The target was maleylpyruvate isomerase (GST C-terminal domain) from Ralstonia sp.

Target sequence: DADGRQRVRALAAIVGCDIHPINNRRILEYLRKTFGADEAAINAWCGTWISAGFDAYEALLAVDPKRGRYSFGDTPTLADCYLVPQVESARRFQVDLTPYPLIRAVDAACGELDAFRRAAPAAQPDSA

Starting nanobody, numbered sequentially along the chain: QVQLVESGGGSVQAGGSLRLSCAASGVTFRTLWMGWFRQAPGKQREFVAAILLKPDLTYYADSVKGRFTITRDNAKNTMYLQMDSLKPEDTAVYYCNAGDVSRGGDLEEYWGQGTQVTVSS

Predicted starting complex, target first:
């Protein structure tokens, strides 16, 4: 419904507008080449923006009375499609996920789905 | 749209000091850094110093490390470049710079009009 679509879009926008564009390859290469950032600085950069977005995502999951097995209800949505690759990126950048038990539960549930297993980032080129 | 206005340029003898200021307006949560670049006549624009708005980290070109210090006053939305122990090779037009990211992930850079720094022997 319209309220559900808005909720799904808000969750997806956290990842697609507030995390991914800031941590894309063009930005990270600029930091490396122009500023001379080392890999520790790149991890700190990525972790800063991932944590800010996941703080918001987790808070939205925590207060939603319609939350189910996935980000919205018991059926995967666009929000989960954005979230799952971002969780894998967070692991690559060594972000501590302990503060995000709801995100971790949703990610685990998505990992049980055949479509998500086939698309897992470990089998794909790296993306930010 | 980020707008940047530099001040503080001028002429100084080698070994002297100058402090550049960059007043910024239109800074948003998508503004990722502010910094300084410089361009000497006949040369390409080169990086001098940057300060990330989050996390709060600074970077310097090797040629200025230990001599230049970048700082930021968040209350005034103003960035400063303290330039000490100036050398003739520091002579250039200095440009304030800000890096911004669009929702689509494009890096957009904003530039001031530049301020001349001249260091004489």
């Amino acid at each position: 419904d319209a309220d559900g679509r808005q909720r799904v879009r808000a969750l997806a926008a956290i990842v697609g507008c507030d995390i991914h564009p800031i941590n894309n390859r063009r930005i990270l290469e600029y930091l490396r080449k122009t500023f001379g950032a080392d890999e520790a600085a790149i991890n700190a950069w990525c972790g800063t923006w991932i944590s800010a977005g996941f703080d918001a995502y987790e808070a939205l999951l925590a207060v939603d009375p319609k939350r189910g097995r996935y980000s919205f209800g018991d059926t995967p949505t666009l929000a989960d499609c954005y979230l799952v690759p971002q969780v894998e990126s967070a692991r690559r950048f060594q972000v501590d996920l302990t503060p995000y038990p709801l995100i971790r539960a949703v990610d685990a549930a998505c990992g049980e789905l055949d479509a998500f297993r086939r698309a897992a980032p470990a089998a794909q080129p790296d993306s930010a | 749209q980020v707008q940047l206005v530099e001040s503080g340029g001028g002429s100084v003898q080698a070994g002297g000091s100058l402090r550049l200021s960059c007043a910024a307006s239109g800074v948003t949560f998508r503004t990722l850094w502010m910094g300084w670049f410089r361009q000497a006549p006949g040369k390409q624009r080169e990086f001098v110093a940057a300060i990330l708005l989050k996390p709060d980290l600074t970077y310097y070109a090797d040629s200025v490390k230990g001599r230049f210090t970048i700082t930021r006053d968040n209350a005034k939305n103003t960035m400063y470049l303290q330039m000490d122990s100036l050398k003739p090779e520091d002579t250039a037009v200095y440009y304030c710079n800000a890096g911004d990211v669009s929702r689509g992930g494009d890096l957009e850079e904003y530039w001031g009009q530049g301020t001349q720094v001249t260091v004489s022997s």

The binding verdicts were computed from predicted structures, and nothing was measured.

## Trial 1

Binding was examined for the P55K, G105D, D106N and E109Y variant, and the prediction was a large loss relative to the parent, here the starting nanobody. In the parent, P55 lay against target W45 and T48. In CDR3, G105 made a backbone hydrogen bond to target N24, D106 paired with target R26, and E109 hydrogen-bonded to target Y30. The variant could not be placed reliably, so its contacts were unknown.

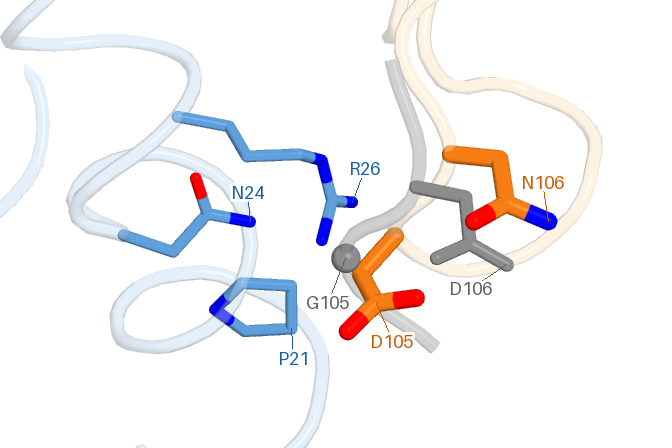
G105D and D106N near target P21, N24 and R26, with old side chains in gray, new ones in orange and target residues in blue. Dashes in these pictures mark polar contacts in a single prediction; some don't hold up in repeat predictions, and the text doesn't count them.

## Trial 2

With F29I, W33R, R103L and G105S, predicted engagement with the target faded sharply. Binder F29 and R103 had only grazed the target, whereas W33 had rested on target Y30, L31 and F35. No dependable pose emerged. Putting a charge against that hydrophobic patch was a plausible cause, though the swap was not tested alone.

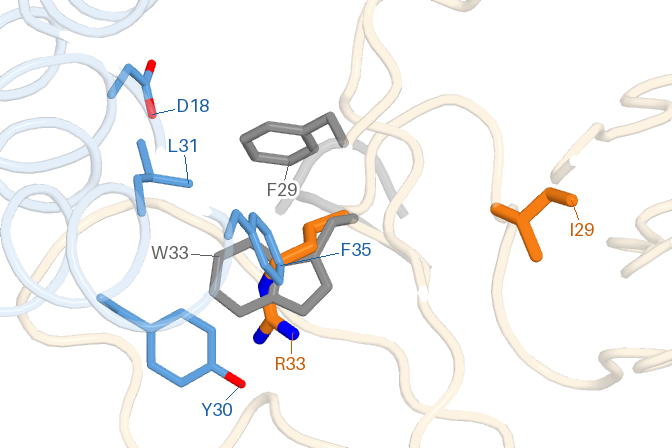
W33R and F29I, overlaid on the parent's pose, with target D18, Y30, L31 and F35.

## Trial 3

Following A50I, L107W and E109F, the target was predicted to be bound far worse than by the parent. Binder A50 had touched target F35, while L107 and E109 shared target Y30. All three replacements were larger and may have crowded these aromatic rings, but the modelled complex was too uncertain to show it.

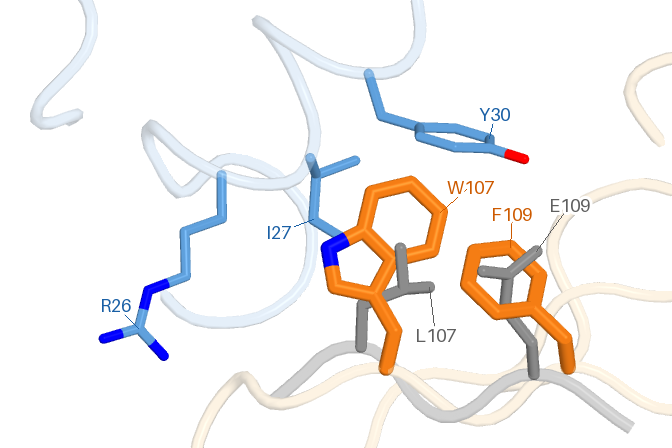
L107W and E109F beside target R26, I27 and Y30.

## Trial 4

When the binder took on L52V, G105I and L107Q, its modelled engagement was impaired. V52 kept the leucine's partners, target F35 and W45. I105 reached target P21, and its backbone bonded to target R26 instead of N24. Q107 gave up the leucine's contacts with target I27 and Y30, and binder V101 lost target P21. The damage could have come from this CDR3 rearrangement or from the shorter side chain at 52.

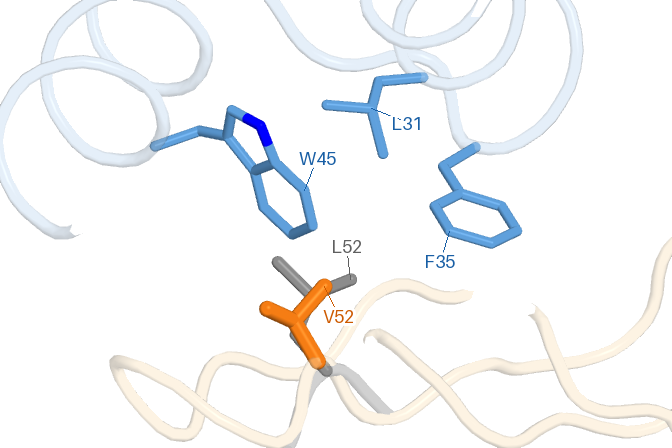
L52V beside target L31, F35 and W45.

## Trial 5

Introduced together, L52P, Y59V and E109A were a major setback for predicted binding. Binder L52 and Y59 had both covered target F35, and E109 had held target Y30. The variant had no trustworthy pose. Proline may have distorted CDR2, and valine offered much less surface than the tyrosine ring.

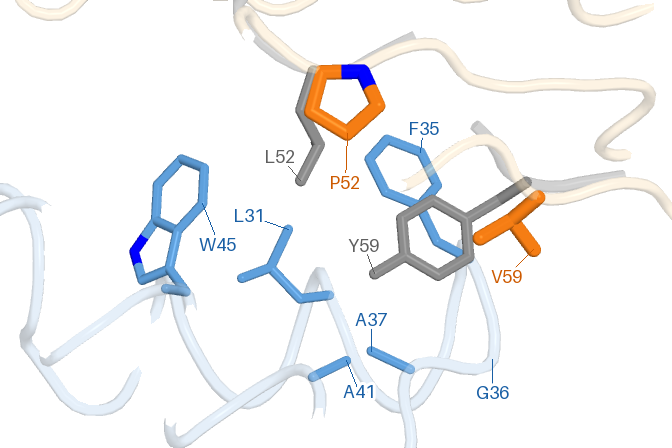
Y59V and L52P, overlaid on the parent's pose, with target L31, F35, G36, A37, A41 and W45.

## Trial 6

In terms of predicted binding, W33F, K54G, G99A and L107I made the binder far inferior to the parent. Binder K54 had lain along target T48 and W49, while G99 had no stable partner. Removing the lysine side chain and shrinking the ring at 33 presumably thinned the packing in two places, although no reliable pose was available to confirm this.

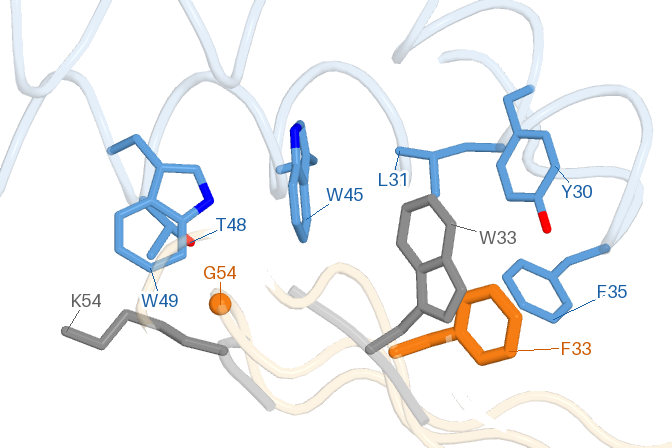
W33F and K54G with target Y30, L31, F35, W45, T48 and W49.

## Trial 7

For the W33F, K54F, D56G and L107I variant, the computed result was a large loss of binding relative to the parent. Binder D56 had made no lasting contact, and the variant's placement was unresolved. A bulky residue at 54 fared as poorly as glycine had, which cast suspicion on the shared swaps, W33F and L107I, both beside target Y30, without separating them.

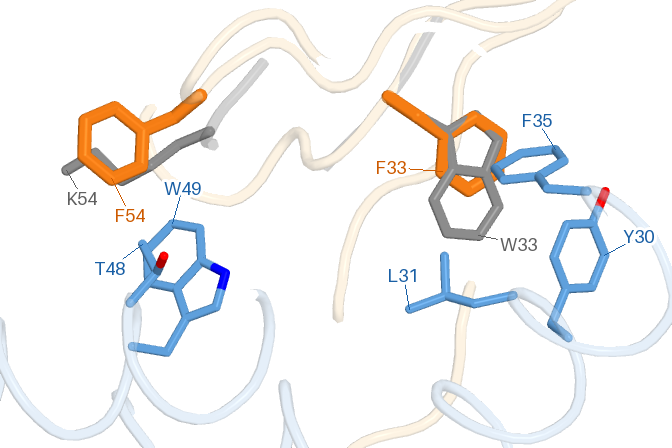
K54F and W33F, overlaid on the parent's pose, with target Y30, L31, F35, T48 and W49.

## Trial 8

The A50T, L52V, R103K and L107H variant's engagement was predicted to weaken. T50 and V52 still met target F35, H107 still met target I27 and Y30, and K103 settled against target C17. Binder L32 traded target I27 for W49, and binder W33 gained target W45. With so much retained, the contacts did not explain the loss.

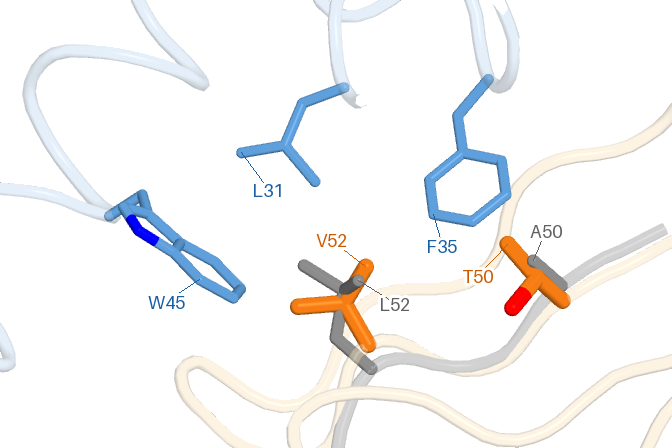
L52V and A50T beside target L31, F35 and W45.

## Trial 9

After F29Q, Y59F, V101I and L107M, the target was expected to be bound better than by the parent. F59 kept target F35 and A37 and added A41, which binder L57 now also touched. I101 retained target P21, I22 and I27, M107 retained target I27 and Y30, and Q29 stayed peripheral. Binder L32 shifted from target I27 to W49.

Dropping the hydroxyl at 59 may have suited the nonpolar surface around the target's alanines, and isoleucine may have filled the valine's site more fully, but neither swap was isolated. All four were carried forward in the new parent.

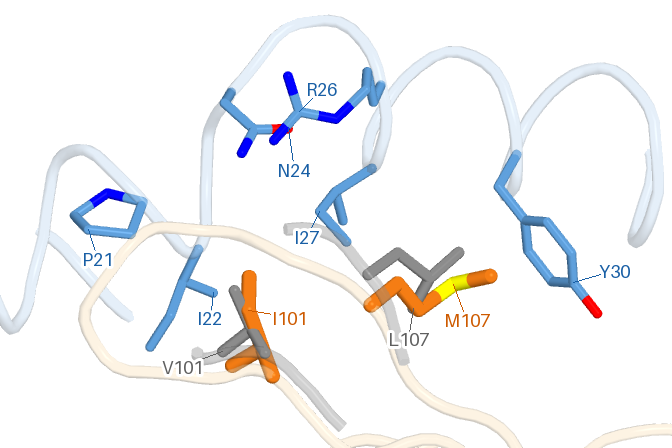
V101I and L107M with target P21, I22, N24, R26, I27 and Y30.

## Trial 10

Once the binder carried L52I, P55N, F59I and G105T, its predicted engagement was reduced. I52 lost target F35, and I59 lost target A37 and A41. N55 hydrogen-bonded to target T48 but gave up the proline's packing on that helix. T105 only brushed target N24, where glycine had made backbone bonds to both N24 and R26. New contacts elsewhere, including binder F37 on target F35, apparently did not compensate.

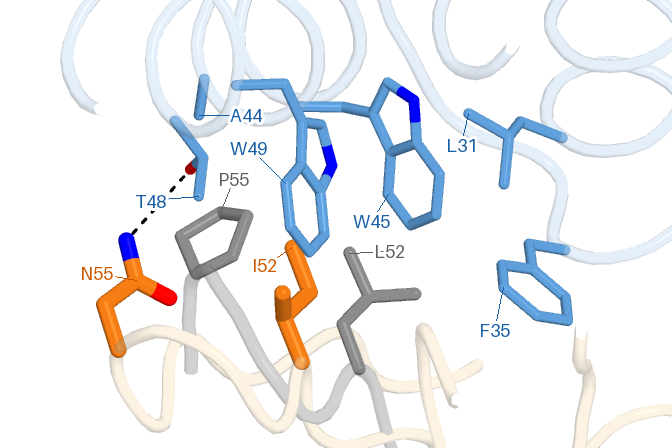
L52I and P55N with target L31, F35, A44, W45, T48 and W49.

## Trial 11

In this binder, L52I, P55W, F59K and G105L were a severe setback for computed binding. No credible pose was found. In the parent, compact P55 sat against target A44, W45 and T48, where tryptophan may not have fitted. F59 faced the nonpolar target residues F35, A37 and A41, probably poor company for a charged lysine.

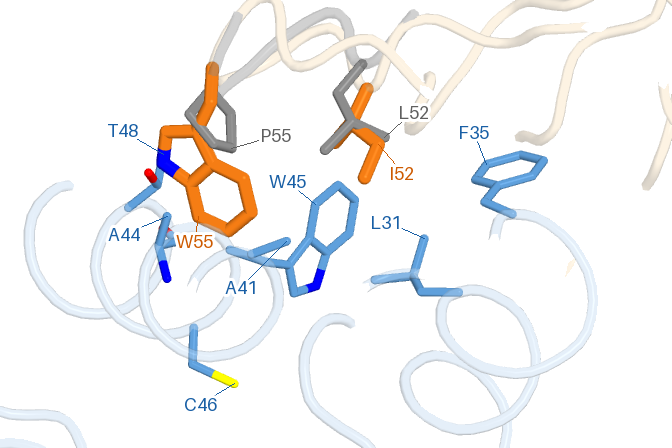
P55W and L52I, overlaid on the parent's pose, with target L31, F35, A41, A44, W45, C46 and T48.

## Trial 12

As modelled, L32V, L52M, I101L and E109F left the binder inferior to the parent at binding the target. The shorter V32 no longer reached target I22. M52 exchanged target F35 for L31, and L101 exchanged target P21 for W45. F109 still leaned on target Y30 but could not supply the hydrogen bond, and binder G105 lost its bond to target N24. Poorer coverage of target I22 and F35 was one possible explanation.

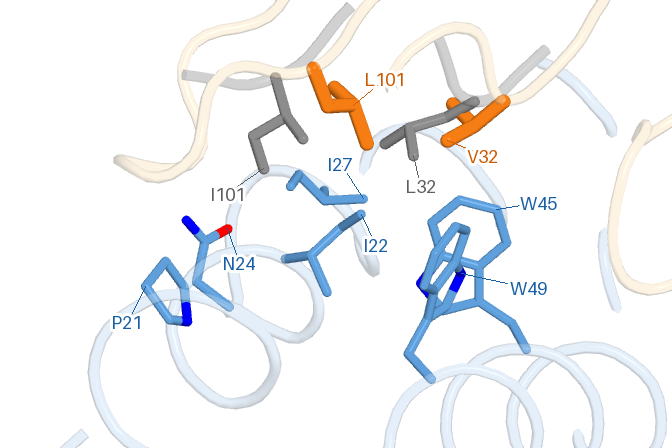
I101L and L32V with target P21, I22, N24, I27, W45 and W49.

## Trial 13

Binding was assessed for A50Y, G104W and M107I, and the prediction was a steep drop from the parent. Y50 and I107 kept their predecessors' partners, and W104 merely skimmed target P21 and N24. However, the binder's framework residues F37 and F47 both lost target T34. A tyrosine in place of the small alanine may have wedged that face away from the target.

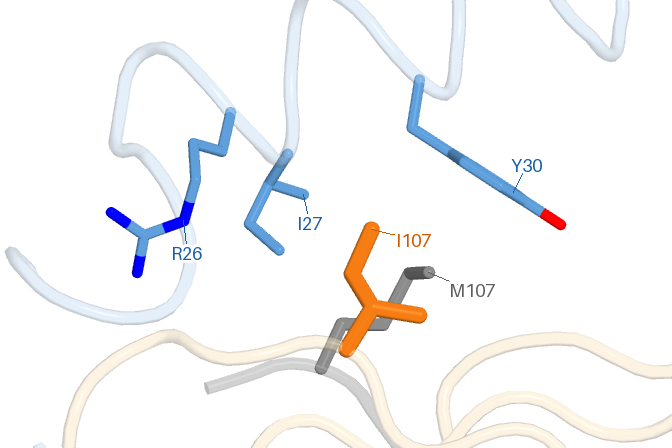
M107I beside target R26, I27 and Y30.

## Trial 14

With A50I, F59V, I101M and E109M, expected engagement fell far below the parent's. The swaps altered the binder's contacts with target F35 (from 50 and 59), P21, I22 and I27 (from 101) and Y30 (from 109). The new arrangement was too uncertain to read. Added bulk at 50 and a missing ring at 59 had each accompanied earlier losses, suggesting a poor fit around target F35.

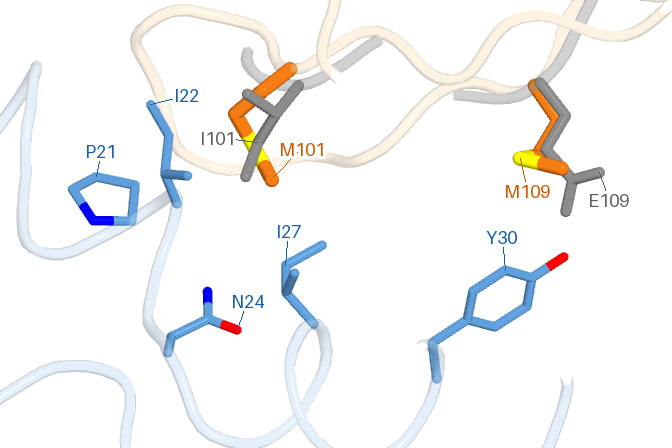
I101M and E109M with target P21, I22, N24, I27 and Y30.

## Trial 15

Following A50Y, P55Y and F59V, the target was predicted to be held much more weakly than by the parent. Large rings replaced compact residues facing target F35 and W45, while the ring over target A37 and A41 was removed. No convincing pose remained, so changes confined to CDR2 seemed enough to unsettle the complex.

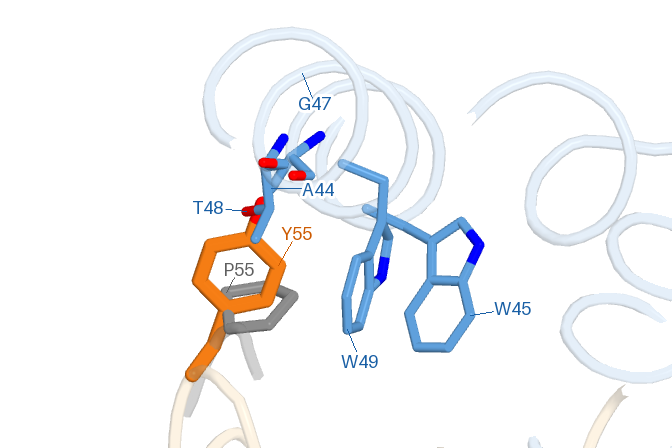
P55Y, overlaid on the parent's pose, with target A44, W45, G47, T48 and W49.

## Trial 16

When the binder took on L32R, P55Q and G104K, its predicted engagement was enhanced. R32 kept the leucine's contacts with target I22, W45 and W49, plausibly because arginine's long chain and flat cationic head suit tryptophan rings. Q55 let go of target A44 but stayed against W45 and T48 and added a hydrogen bond to T48. The shorter N55 of trial 10 had made that bond without the packing.

K104 hardly touched target P21, while binder W33 and I101 both gained target W45. Credit could not be divided among the swaps, and all three passed into the new parent.

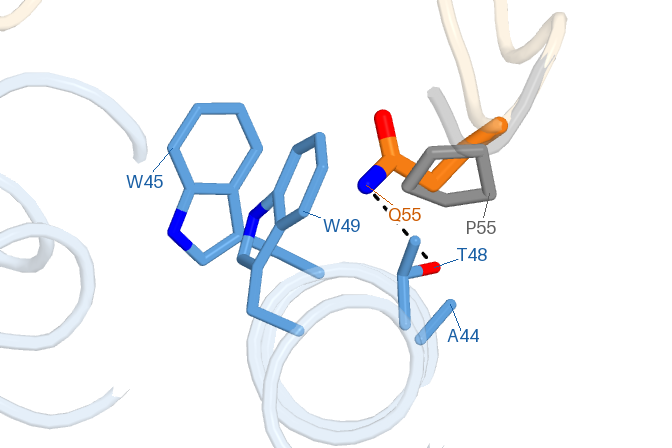
P55Q beside target A44, W45, T48 and W49.

## Trial 17

Introduced into this parent, R103H, M107E and E109D were roughly neutral for predicted binding. H103 lost the salt bridge that R103 had by now formed with target D18. E107 only grazed target Y30, D109 left it altogether, and binder G105 lost its bond to target N24. The contacts did not account for the tie, though it suggested that these CDR3 interactions were dispensable here. The parent was kept.

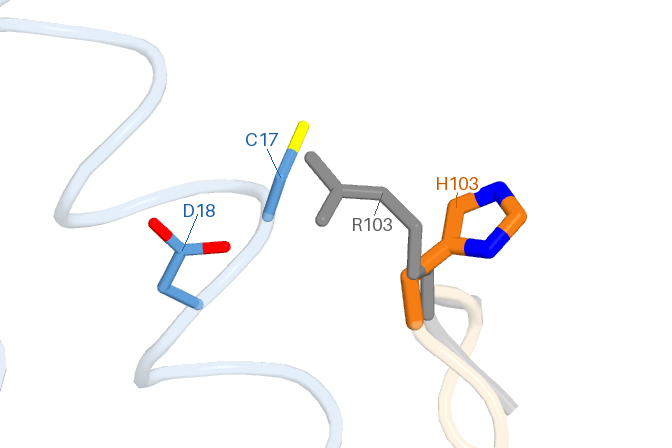
R103H beside target C17 and D18.

## Trial 18

In terms of computed binding, R32L, W33F, Q55P and F59Y made the binder inferior to the parent. F33 kept target Y30 and F35 but lost L31 and W45. L32 traded target W49 for I27, and P55 lacked the hydrogen bond to target T48. Y59 kept the phenylalanine's partners, but binder L57 and I101 lost target A41 and W45, respectively. Binder R30 bonded to target C17 and D18, apparently without offsetting the thinner packing around the target's tryptophans.

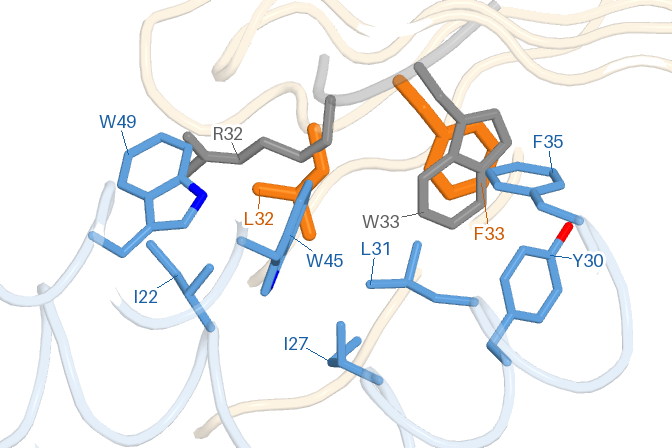
R32L and W33F with target I22, I27, Y30, L31, F35, W45 and W49.

## Final design

The best design came from trial 16 and carried F29Q, L32R, P55Q, Y59F, V101I, G104K and L107M. It was predicted to bind better than the starting nanobody, with moderate confidence in the modelled interface.

Final sequence: QVQLVESGGGSVQAGGSLRLSCAASGVTQRTRWMGWFRQAPGKQREFVAAILLKQDLTFYADSVKGRFTITRDNAKNTMYLQMDSLKPEDTAVYYCNAGDISRKGDMEEYWGQGTQVTVSS

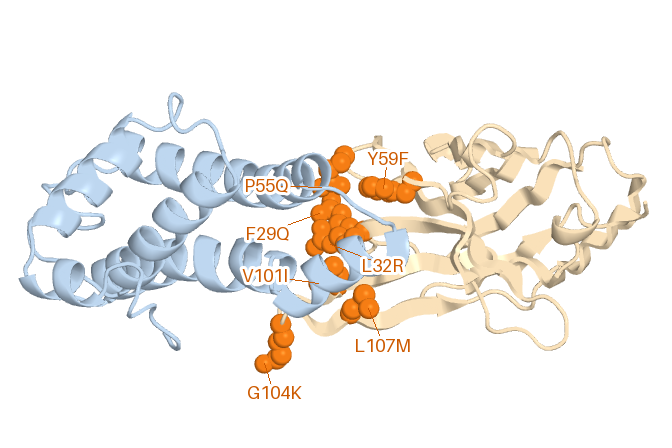
The whole final complex, with the target in pale blue, the binder in pale orange and side chains that differ from the start as orange spheres.

## What the predictions favored

Swaps always came in groups, so these preferences were inferences. Above all, the predictions favored close packing around target F35 and W45. On the binder, that meant tryptophan at 33, a small alanine at 50, leucine at 52 and an aromatic ring at 59, with framework F37 and F47 resting on target T34.

Around that core, they favored a long side chain such as arginine at 32 against the target's tryptophans, glutamine at 55 to both pack against and hydrogen-bond to target T48, and isoleucine at 101 against target I22 and I27. Methionine at 107 and glutamate at 109 covered target Y30, although those contacts and the salt bridge from 103 could be lost together at little predicted cost.

The changes to avoid, seen only in variants predicted to bind worse, were replacing binder W33, L52 or G105, enlarging A50, removing the ring at 59, and placing an aromatic residue at 55 or 109.